Student: What is the starting design, and how does it sit on its target, a bacterial TIGR04076 family protein?

Target: MGEDQVRDIVKQIVDITDEDWETFKTGSPGVYKFFTQIEQVGKHRIVAEVIESHYCAAGLKKGQKIVIEGGALIPEKSTAPLCMRAIGPLTGFVNTILEKIVDGQDPNDRVFKVAECLDPGLEAGGLGKVKFAVRTEPM

Starting antibody Fv: VH: QVQLQQSGAELARPGASVKLSCKASGYLFIVSYEQWLKQRPGQGLEWIGAILAFFYRKKFTQKFKDKATLTADKSSTTAYMQLSSLASEDSAVYYCARGLSKKSGEDYWGQGTTLTVSS VL: QAVVTQESALTTSPGETVTLTCRSSTGAVGDDHVFNWVQEKPDHLFTGLIGGTDKRNPGVPARFSGSLIGDKAALIITGAQTEDEAIYFCALLSKNIFVFGGGTKLTVL

Backbone model:
């Protein structure tokens, strides 16, 4: 993908000035690479599926899903309540998945595949506990 | 080669809803705004809205915010527009288009979908 | 919301240079006022000609050009041809939406 194509994509997504484009191009080679690989990123959907839920005050239930595409949470495609204590722990998984996609690696080949909400659960000084199986699906 | 293939003609009753589709090929669908336009017979064009599928970002002309719902399926590179609470003034030809852009203008149009709302 | 105004009709002859104009009710063109030009031929055949006020789309004949003339956007057809007989719409990008003019019917005799 040539520089003009990347510039057009970035300008279509954000309204970047010509001055700031020059700063971005030279100063942000990792993010630049992300945009050169944006088609590959767009072929993947990240799904965090509730596999366990105990006393969740936000009402997350087994089988509900949080859907992330292109690094953005998509409320219209998500079936779980969007509890911040659940979403926070997912950010590391999302970043790791996106890095693997950009590098042409298998995004499901990860050390950790299960995330937990921040509530430590009833037996650990909390109340509820939600666990997610985090996977990447082809689109 | 850039192509936008729209779904076939629709006949609907007042108060119903209809979902129109626009299948895109030959370009990077997810980072383009897929746009929708309305043309009634003998009249000009009205811009309805657009969707950027990558972030599911949408924009609408105010008139259409409660009339039209835009969605996209990245895997099939297909954009959808649902029109709700149909009335006779919704009878028109509806177009999808790509690339009405500030800077470079690859501006390809679908063939149009005719919607007829009759009582 | 802006109102975009175009000539309702223009007549030209093959080989002549014709200029179609497009004016916004919100005033002079700026960084946040970008005009596009679209051609409609019979049977609802739409083709985008000019984007970003002055950028010719790929595959559009070189006789089509876009520019600013004073406070108006212009579509210039240098050496009009009979197949250029069509309706030409101007579209203003303002506040992230497009506003279309009423279209100019160009007759080439």

Tutor: The structures and binding effects here all come from a prediction model, not from laboratory tests. Numbering is sequential along each chain.

The heavy chain grips a largely hydrophobic patch. Its F54 lies against target F34, I38, V41, G42 and G70, its V31 against I9 and I38, and its L52 and F55 against I13. Around them, heavy-chain K58, K74 and K102 form salt bridges with target E76, E69 and D15, respectively. This design is our initial reference.

Student: What about heavy-chain S to G at position 104, with light-chain S to D at position 94?

Tutor: The pair is predicted to be neutral, so the reference stays. Neither position steadily touches the target, before or after.

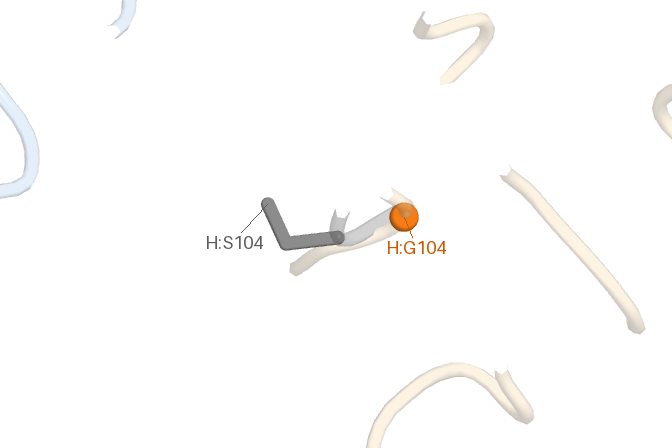
Heavy-chain S to G at position 104, with the old binder overlaid on the new pose and no target residue nearby; close-ups show old side chains gray, new ones orange and target residues blue. In every panel, a dashed line is a polar contact in that particular model; the discussion ignores those that don't recur across predictions.

Student: And heavy-chain V to F at position 31?

Tutor: This mutant is a poorer predicted binder. Valine fits against target I9 and I38, whereas phenylalanine yields no reliable pose. The ring is probably too bulky.

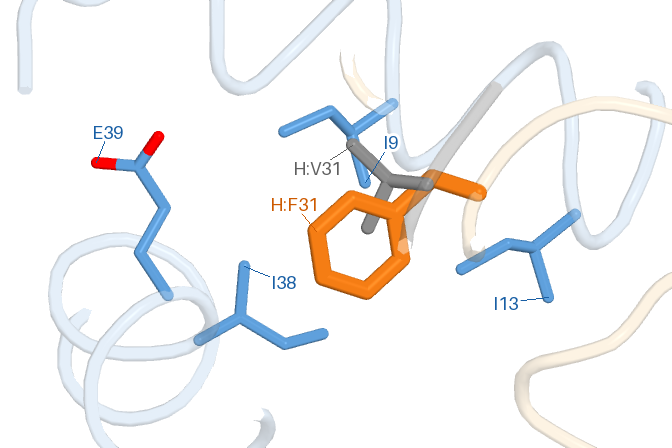
Heavy-chain V to F at position 31, near target I9, I13 and I38.

Student: Suppose the heavy chain takes V to Y at position 31 and K to H at position 58.

Tutor: That is predicted to be strongly deleterious, and the placement becomes uncertain. Another ring may crowd target I9 and I38, while mostly uncharged histidine is a weak substitute in the salt bridge to target E76.

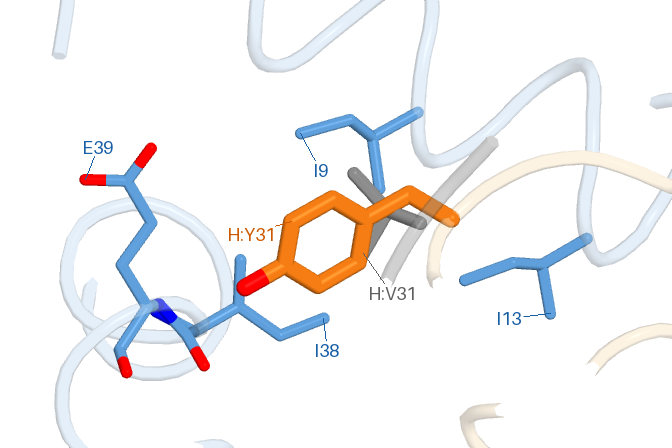
Heavy-chain V to Y at position 31, near target I9, I13 and I38.

Student: What of heavy-chain L to Q at position 28, Y to I at position 33 and S to T at position 104?

Tutor: The mutant is a much poorer predicted binder, without a dependable pose. In the reference, leucine rests on target E39, tyrosine grazes Q12 and serine has no steady partner. Losing hydrophobic or aromatic packing may matter, but the replacements cannot be separated.

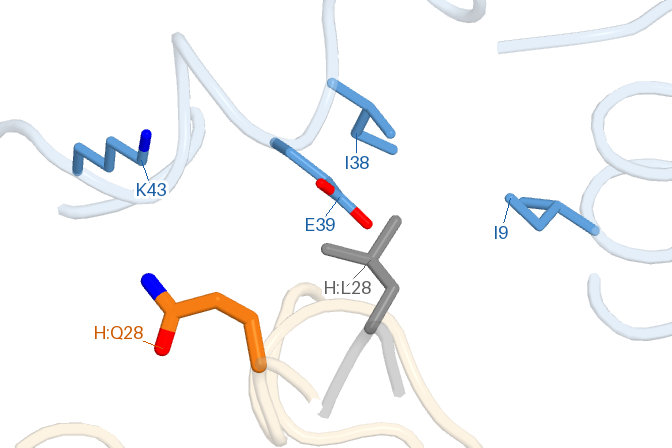
Heavy-chain L to Q at position 28, near target I38 and E39.

Student: How about heavy-chain R to H at position 57?

Tutor: It is predicted to be neutral, and arginine stays. The hydrogen bond to the target's I13 backbone disappears, while heavy-chain Y56 gains one to target E69. The arginine's bond seems dispensable, or at least replaceable.

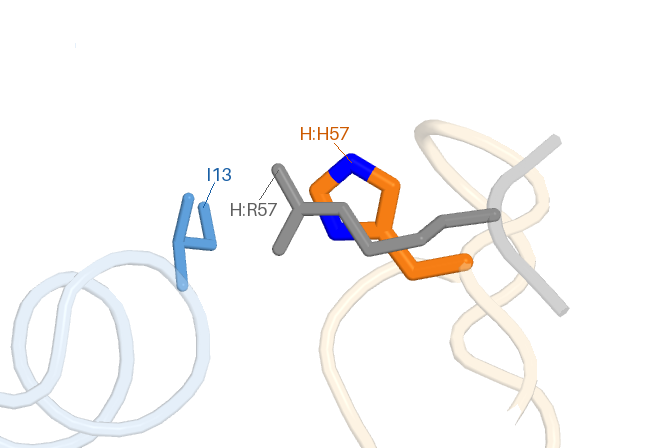
Heavy-chain R to H at position 57, beside target I13.

Student: And heavy-chain F to L at position 54, R to G at position 57 and S to T at position 101?

Tutor: Together they are predicted to be deleterious. Leucine touches target I13 and I38 but abandons F34, V41, G42 and G70. Glycine loses the backbone bond, and threonine rests on target Q12. Since histidine is tolerated at 57, the missing ring is a plausible cause, though glycine could also loosen the loop.

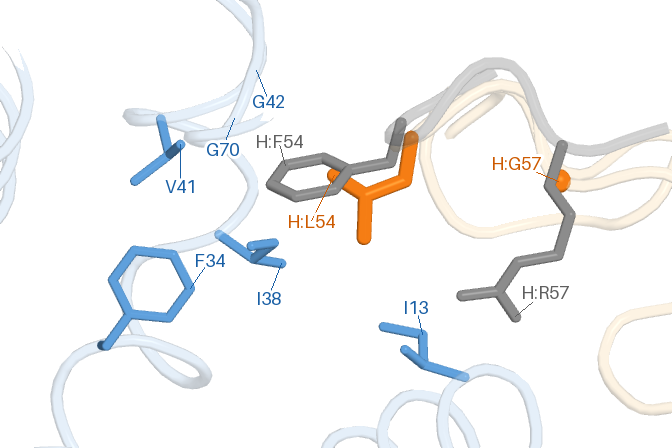
Heavy-chain F to L at position 54 and R to G at position 57, with target I13, I38 and V41.

Student: What follows from heavy-chain L to Y at position 52, F to L at position 55 and Y to F at position 56?

Tutor: A far poorer predicted binder, with no trustworthy pose. The original residues at 52 and 55 cover target I13, and the tyrosine lies along target I74, E76 and K77. Rearranging bulk around I13 may spoil the fit, and position 56 also loses its hydroxyl.

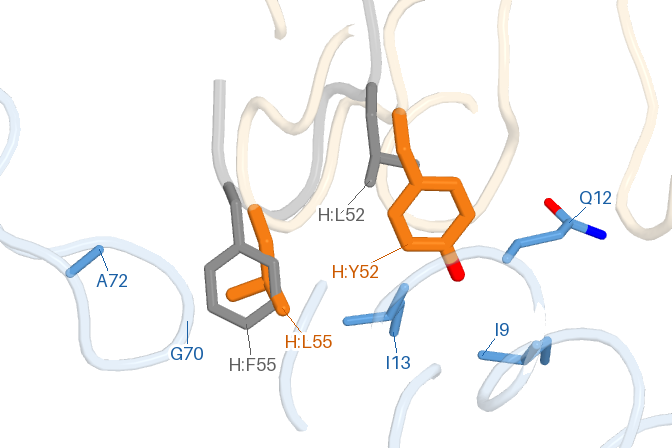
Heavy-chain L to Y at position 52 and F to L at position 55, near target I13 and A72.

Student: Consider heavy-chain I to T at position 30, F to E at position 54 and S to T at position 104.

Tutor: This combination is predicted to be highly deleterious and cannot be placed reliably. Isoleucine on target G42 gives way to something more polar, and glutamate would bring charge into the hydrophobic patch, which is probably costly.

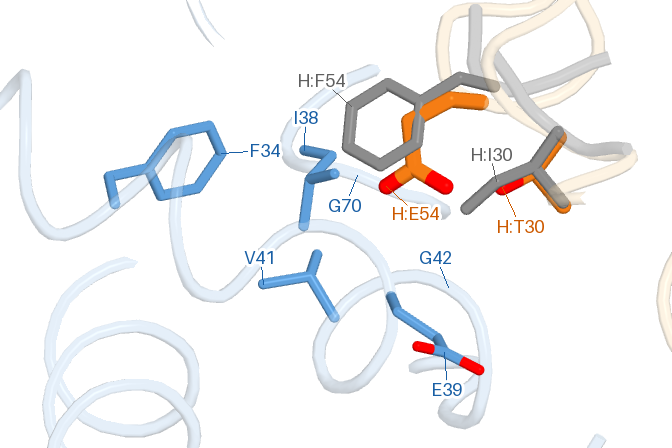
Heavy-chain I to T at position 30 and F to E at position 54, near target I38, V41 and G42.

Student: What about heavy-chain Y to F at position 33, R to S at position 57 and K to Y at position 58?

Tutor: Here we get a poorer predicted binder, of uncertain pose. The side chains that bond to the target's I13 backbone and E76 are gone, as is a hydroxyl on the residue grazing Q12. Which loss matters is unclear.

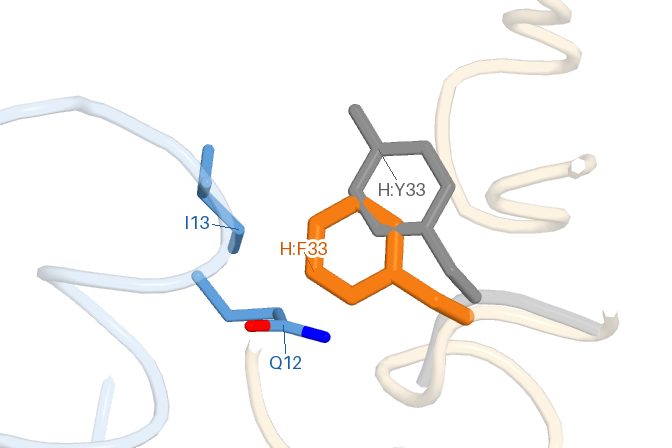
Heavy-chain Y to F at position 33, overlaid on the earlier pose beside target Q12 and I13.

Student: And heavy-chain F to Y at position 54, with Y to L at position 56?

Tutor: The pair is predicted to be deleterious. The new tyrosine hydrogen-bonds to the target's G70 backbone but leaves F34, V41 and G42. Leucine only brushes target I74, and heavy-chain K58 loses its salt bridge. The new bond apparently cannot repay these losses.

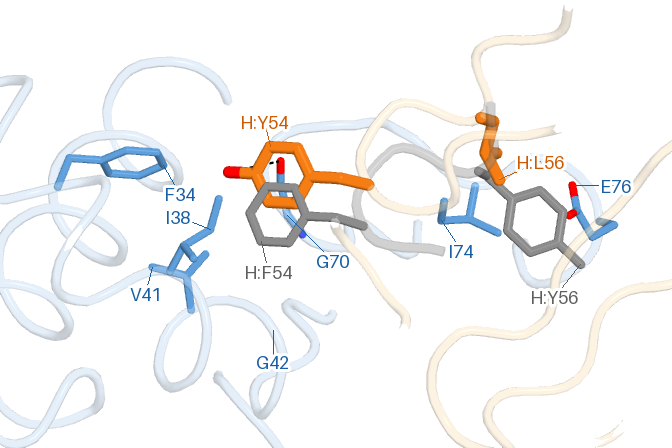
Heavy-chain F to Y at position 54 and Y to L at position 56, with target I38, G70 and I74.

Student: How do heavy-chain L to F at position 28, I to P at position 30 and F to V at position 54 fare?

Tutor: They make a much poorer predicted binder, lacking a credible pose. Valine is probably too short to span the phenylalanine's patch, while the new ring and proline may disturb the loop over target E39 and G42.

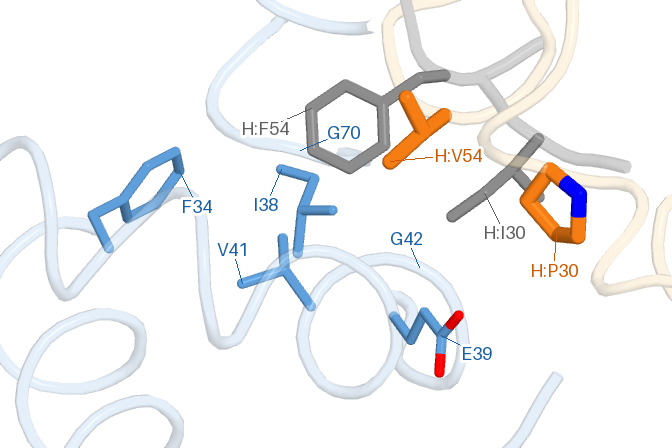
Heavy-chain I to P at position 30 and F to V at position 54, near target I38, V41 and G42.

Student: And heavy-chain F to G at position 54, with R to A at position 57?

Tutor: That is predicted to be severely deleterious, leaving the pose unresolved. Alanine cannot make the arginine's bond to target I13, but the likelier cause is glycine, which has no side chain to cover target I38 and V41.

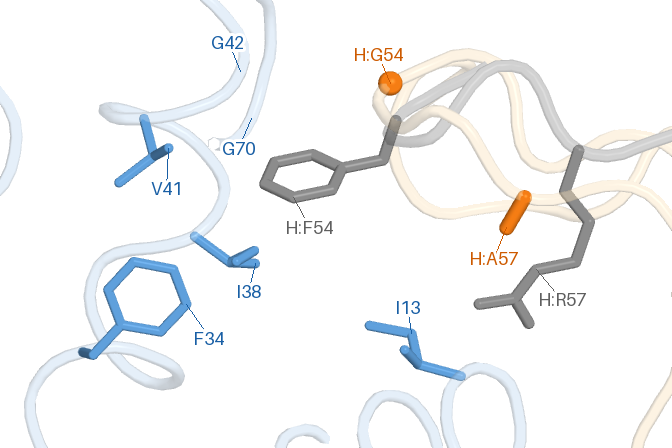
Heavy-chain F to G at position 54 and R to A at position 57, with target I13, I38 and V41.

Student: What about heavy-chain S to Y at position 32?

Tutor: This replacement is predicted to be beneficial, and the mutant becomes the reference. Serine has no steady contact, whereas tyrosine lies against target D8 and Q12 and hydrogen-bonds to D8. A long ring with a polar tip seems to suit this polar helix face.

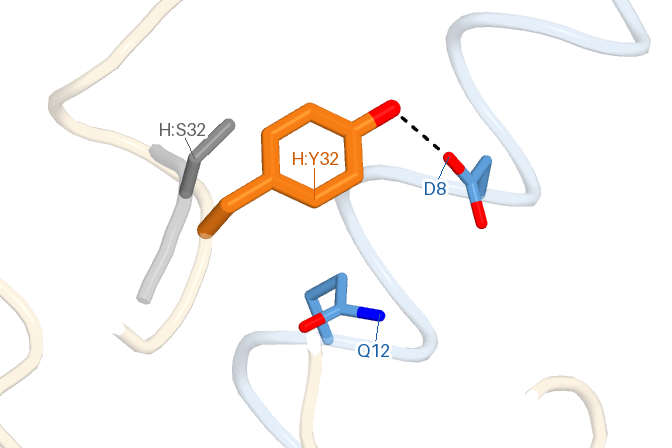
Heavy-chain S to Y at position 32, beside target D8 and Q12.

Student: And light-chain D to E at position 31, with N to K at position 96?

Tutor: The mutant is a better predicted binder and takes over as the reference. Neither position steadily touches the target before or after, so direct contacts do not explain it. Elsewhere, heavy-chain F55 gains target A72 and heavy-chain Y56 bonds to E69, while heavy-chain F54 leaves target F34 and the E76 salt bridge is lost.

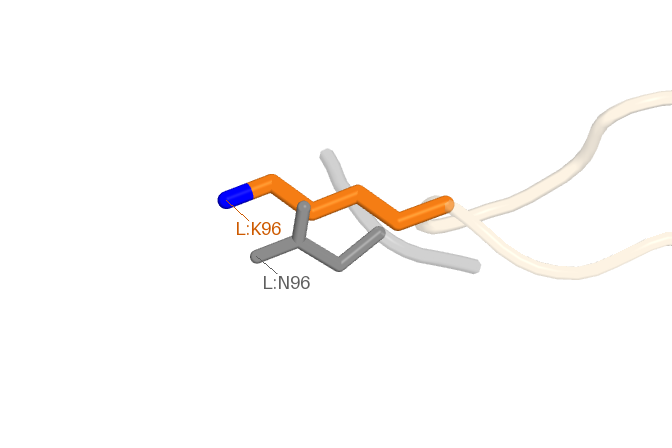
Light-chain N to K at position 96, with no target residue close enough to draw.

Student: What happens with heavy-chain L to V at position 28 and Y to T at position 32?

Tutor: They are predicted to be deleterious, so the reference holds. Valine still touches target E39, but threonine loses D8 and Q12. Serine's similar lack of contact suggests that a small side chain falls short here.

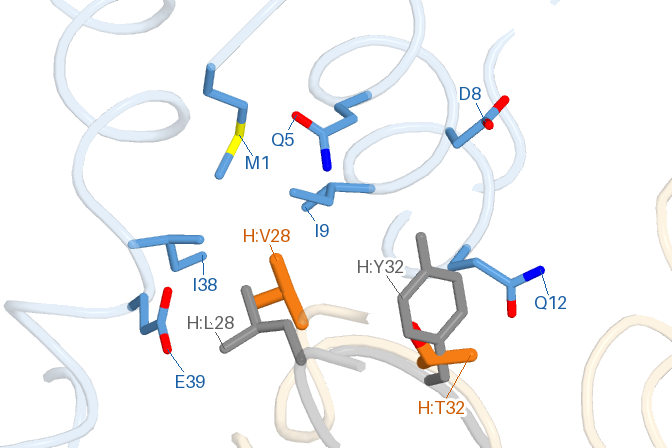
Heavy-chain L to V at position 28 and Y to T at position 32, with target D8, Q12 and E39.

Student: How about heavy-chain L to I at position 28 and S to N at position 101, plus light-chain F to A at position 98?

Tutor: This is a better predicted binder, and all three enter the reference. Isoleucine keeps target E39, and the other two positions have no steady contact either way. The effect may be indirect: heavy-chain K102 switches from target D15 to D8, the heavy-chain Y33 backbone bonds to target Q12, and light-chain K96 bonds to the target's K11 backbone. Heavy-chain K103 also stops crowding the like-charged K11.

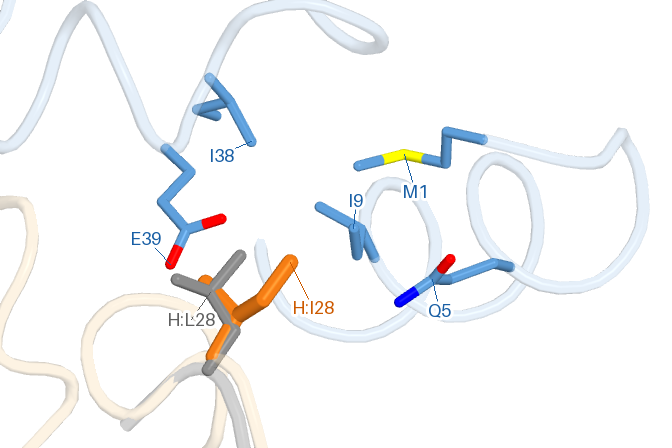
Heavy-chain L to I at position 28, near target I38 and E39.

Student: And heavy-chain K to S at position 103, with light-chain D to F at position 32 and L to V at position 93?

Tutor: The set is predicted to be beneficial and is kept. Phenylalanine lies along target D15, I16 and T17, where aspartate has no steady contact and might be repelled by D15. Light-chain E31 now reaches target T17 and the D18 backbone. Positions 103 and 93 stay out of contact, so the ring is the likeliest contributor, though it is not isolated.

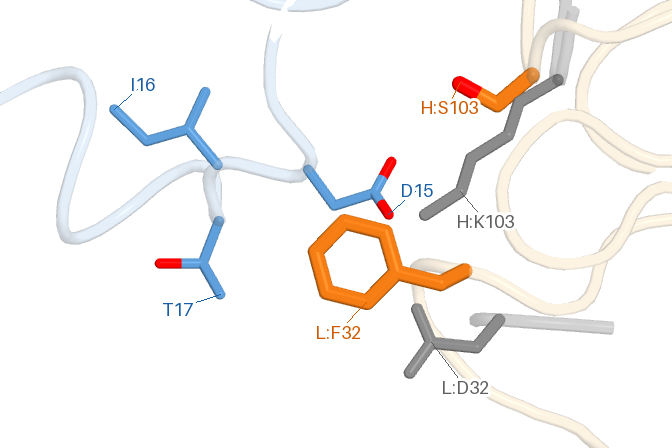
Light-chain D to F at position 32 and heavy-chain K to S at position 103, with target D15, I16 and T17.

Student: Which design is best overall?

Tutor: That last mutant, a far better predicted binder than the start, with a confidently modelled interface.

Final design: VH: QVQLQQSGAELARPGASVKLSCKASGYIFIVYYEQWLKQRPGQGLEWIGAILAFFYRKKFTQKFKDKATLTADKSSTTAYMQLSSLASEDSAVYYCARGLNKSSGEDYWGQGTTLTVSS VL: QAVVTQESALTTSPGETVTLTCRSSTGAVGEFHVFNWVQEKPDHLFTGLIGGTDKRNPGVPARFSGSLIGDKAALIITGAQTEDEAIYFCALVSKKIAVFGGGTKLTVL

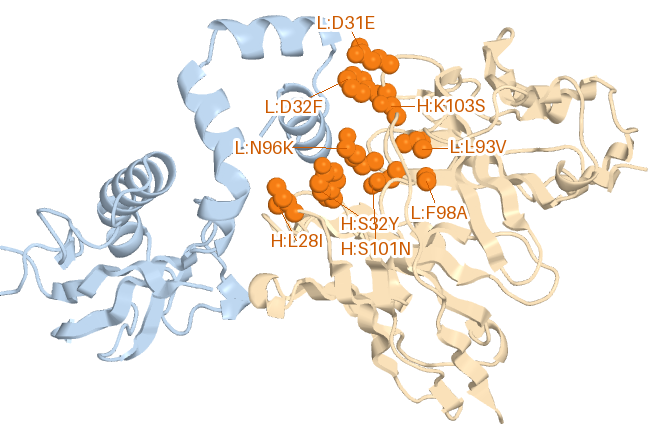
The final complex, with the target pale blue, the binder pale orange and side chains that differ from the start as orange spheres.

Student: What does this target want from a binder?

Tutor: The predictions favor a hydrophobic core with a polar rim. In the heavy chain, that means phenylalanine at 54 over target I38, V41 and G70, compact valine at 31 against I9 and I38, and nonpolar residues at 28, 30, 52 and 55. At the rim, they favor heavy-chain tyrosines at 32, for target D8 and Q12, and at 56, for E69, I74 and K77.

The best design also pairs heavy-chain K74 and K102 and light-chain K96 with target E69, D8 and D15, respectively, and lays light-chain F32 along the target's D15 to T17 loop.

The predictions disfavor rings at heavy-chain 31 and small residues at heavy-chain 32. Every mutant replacing heavy-chain F54 also fares worse, although each carries other replacements too.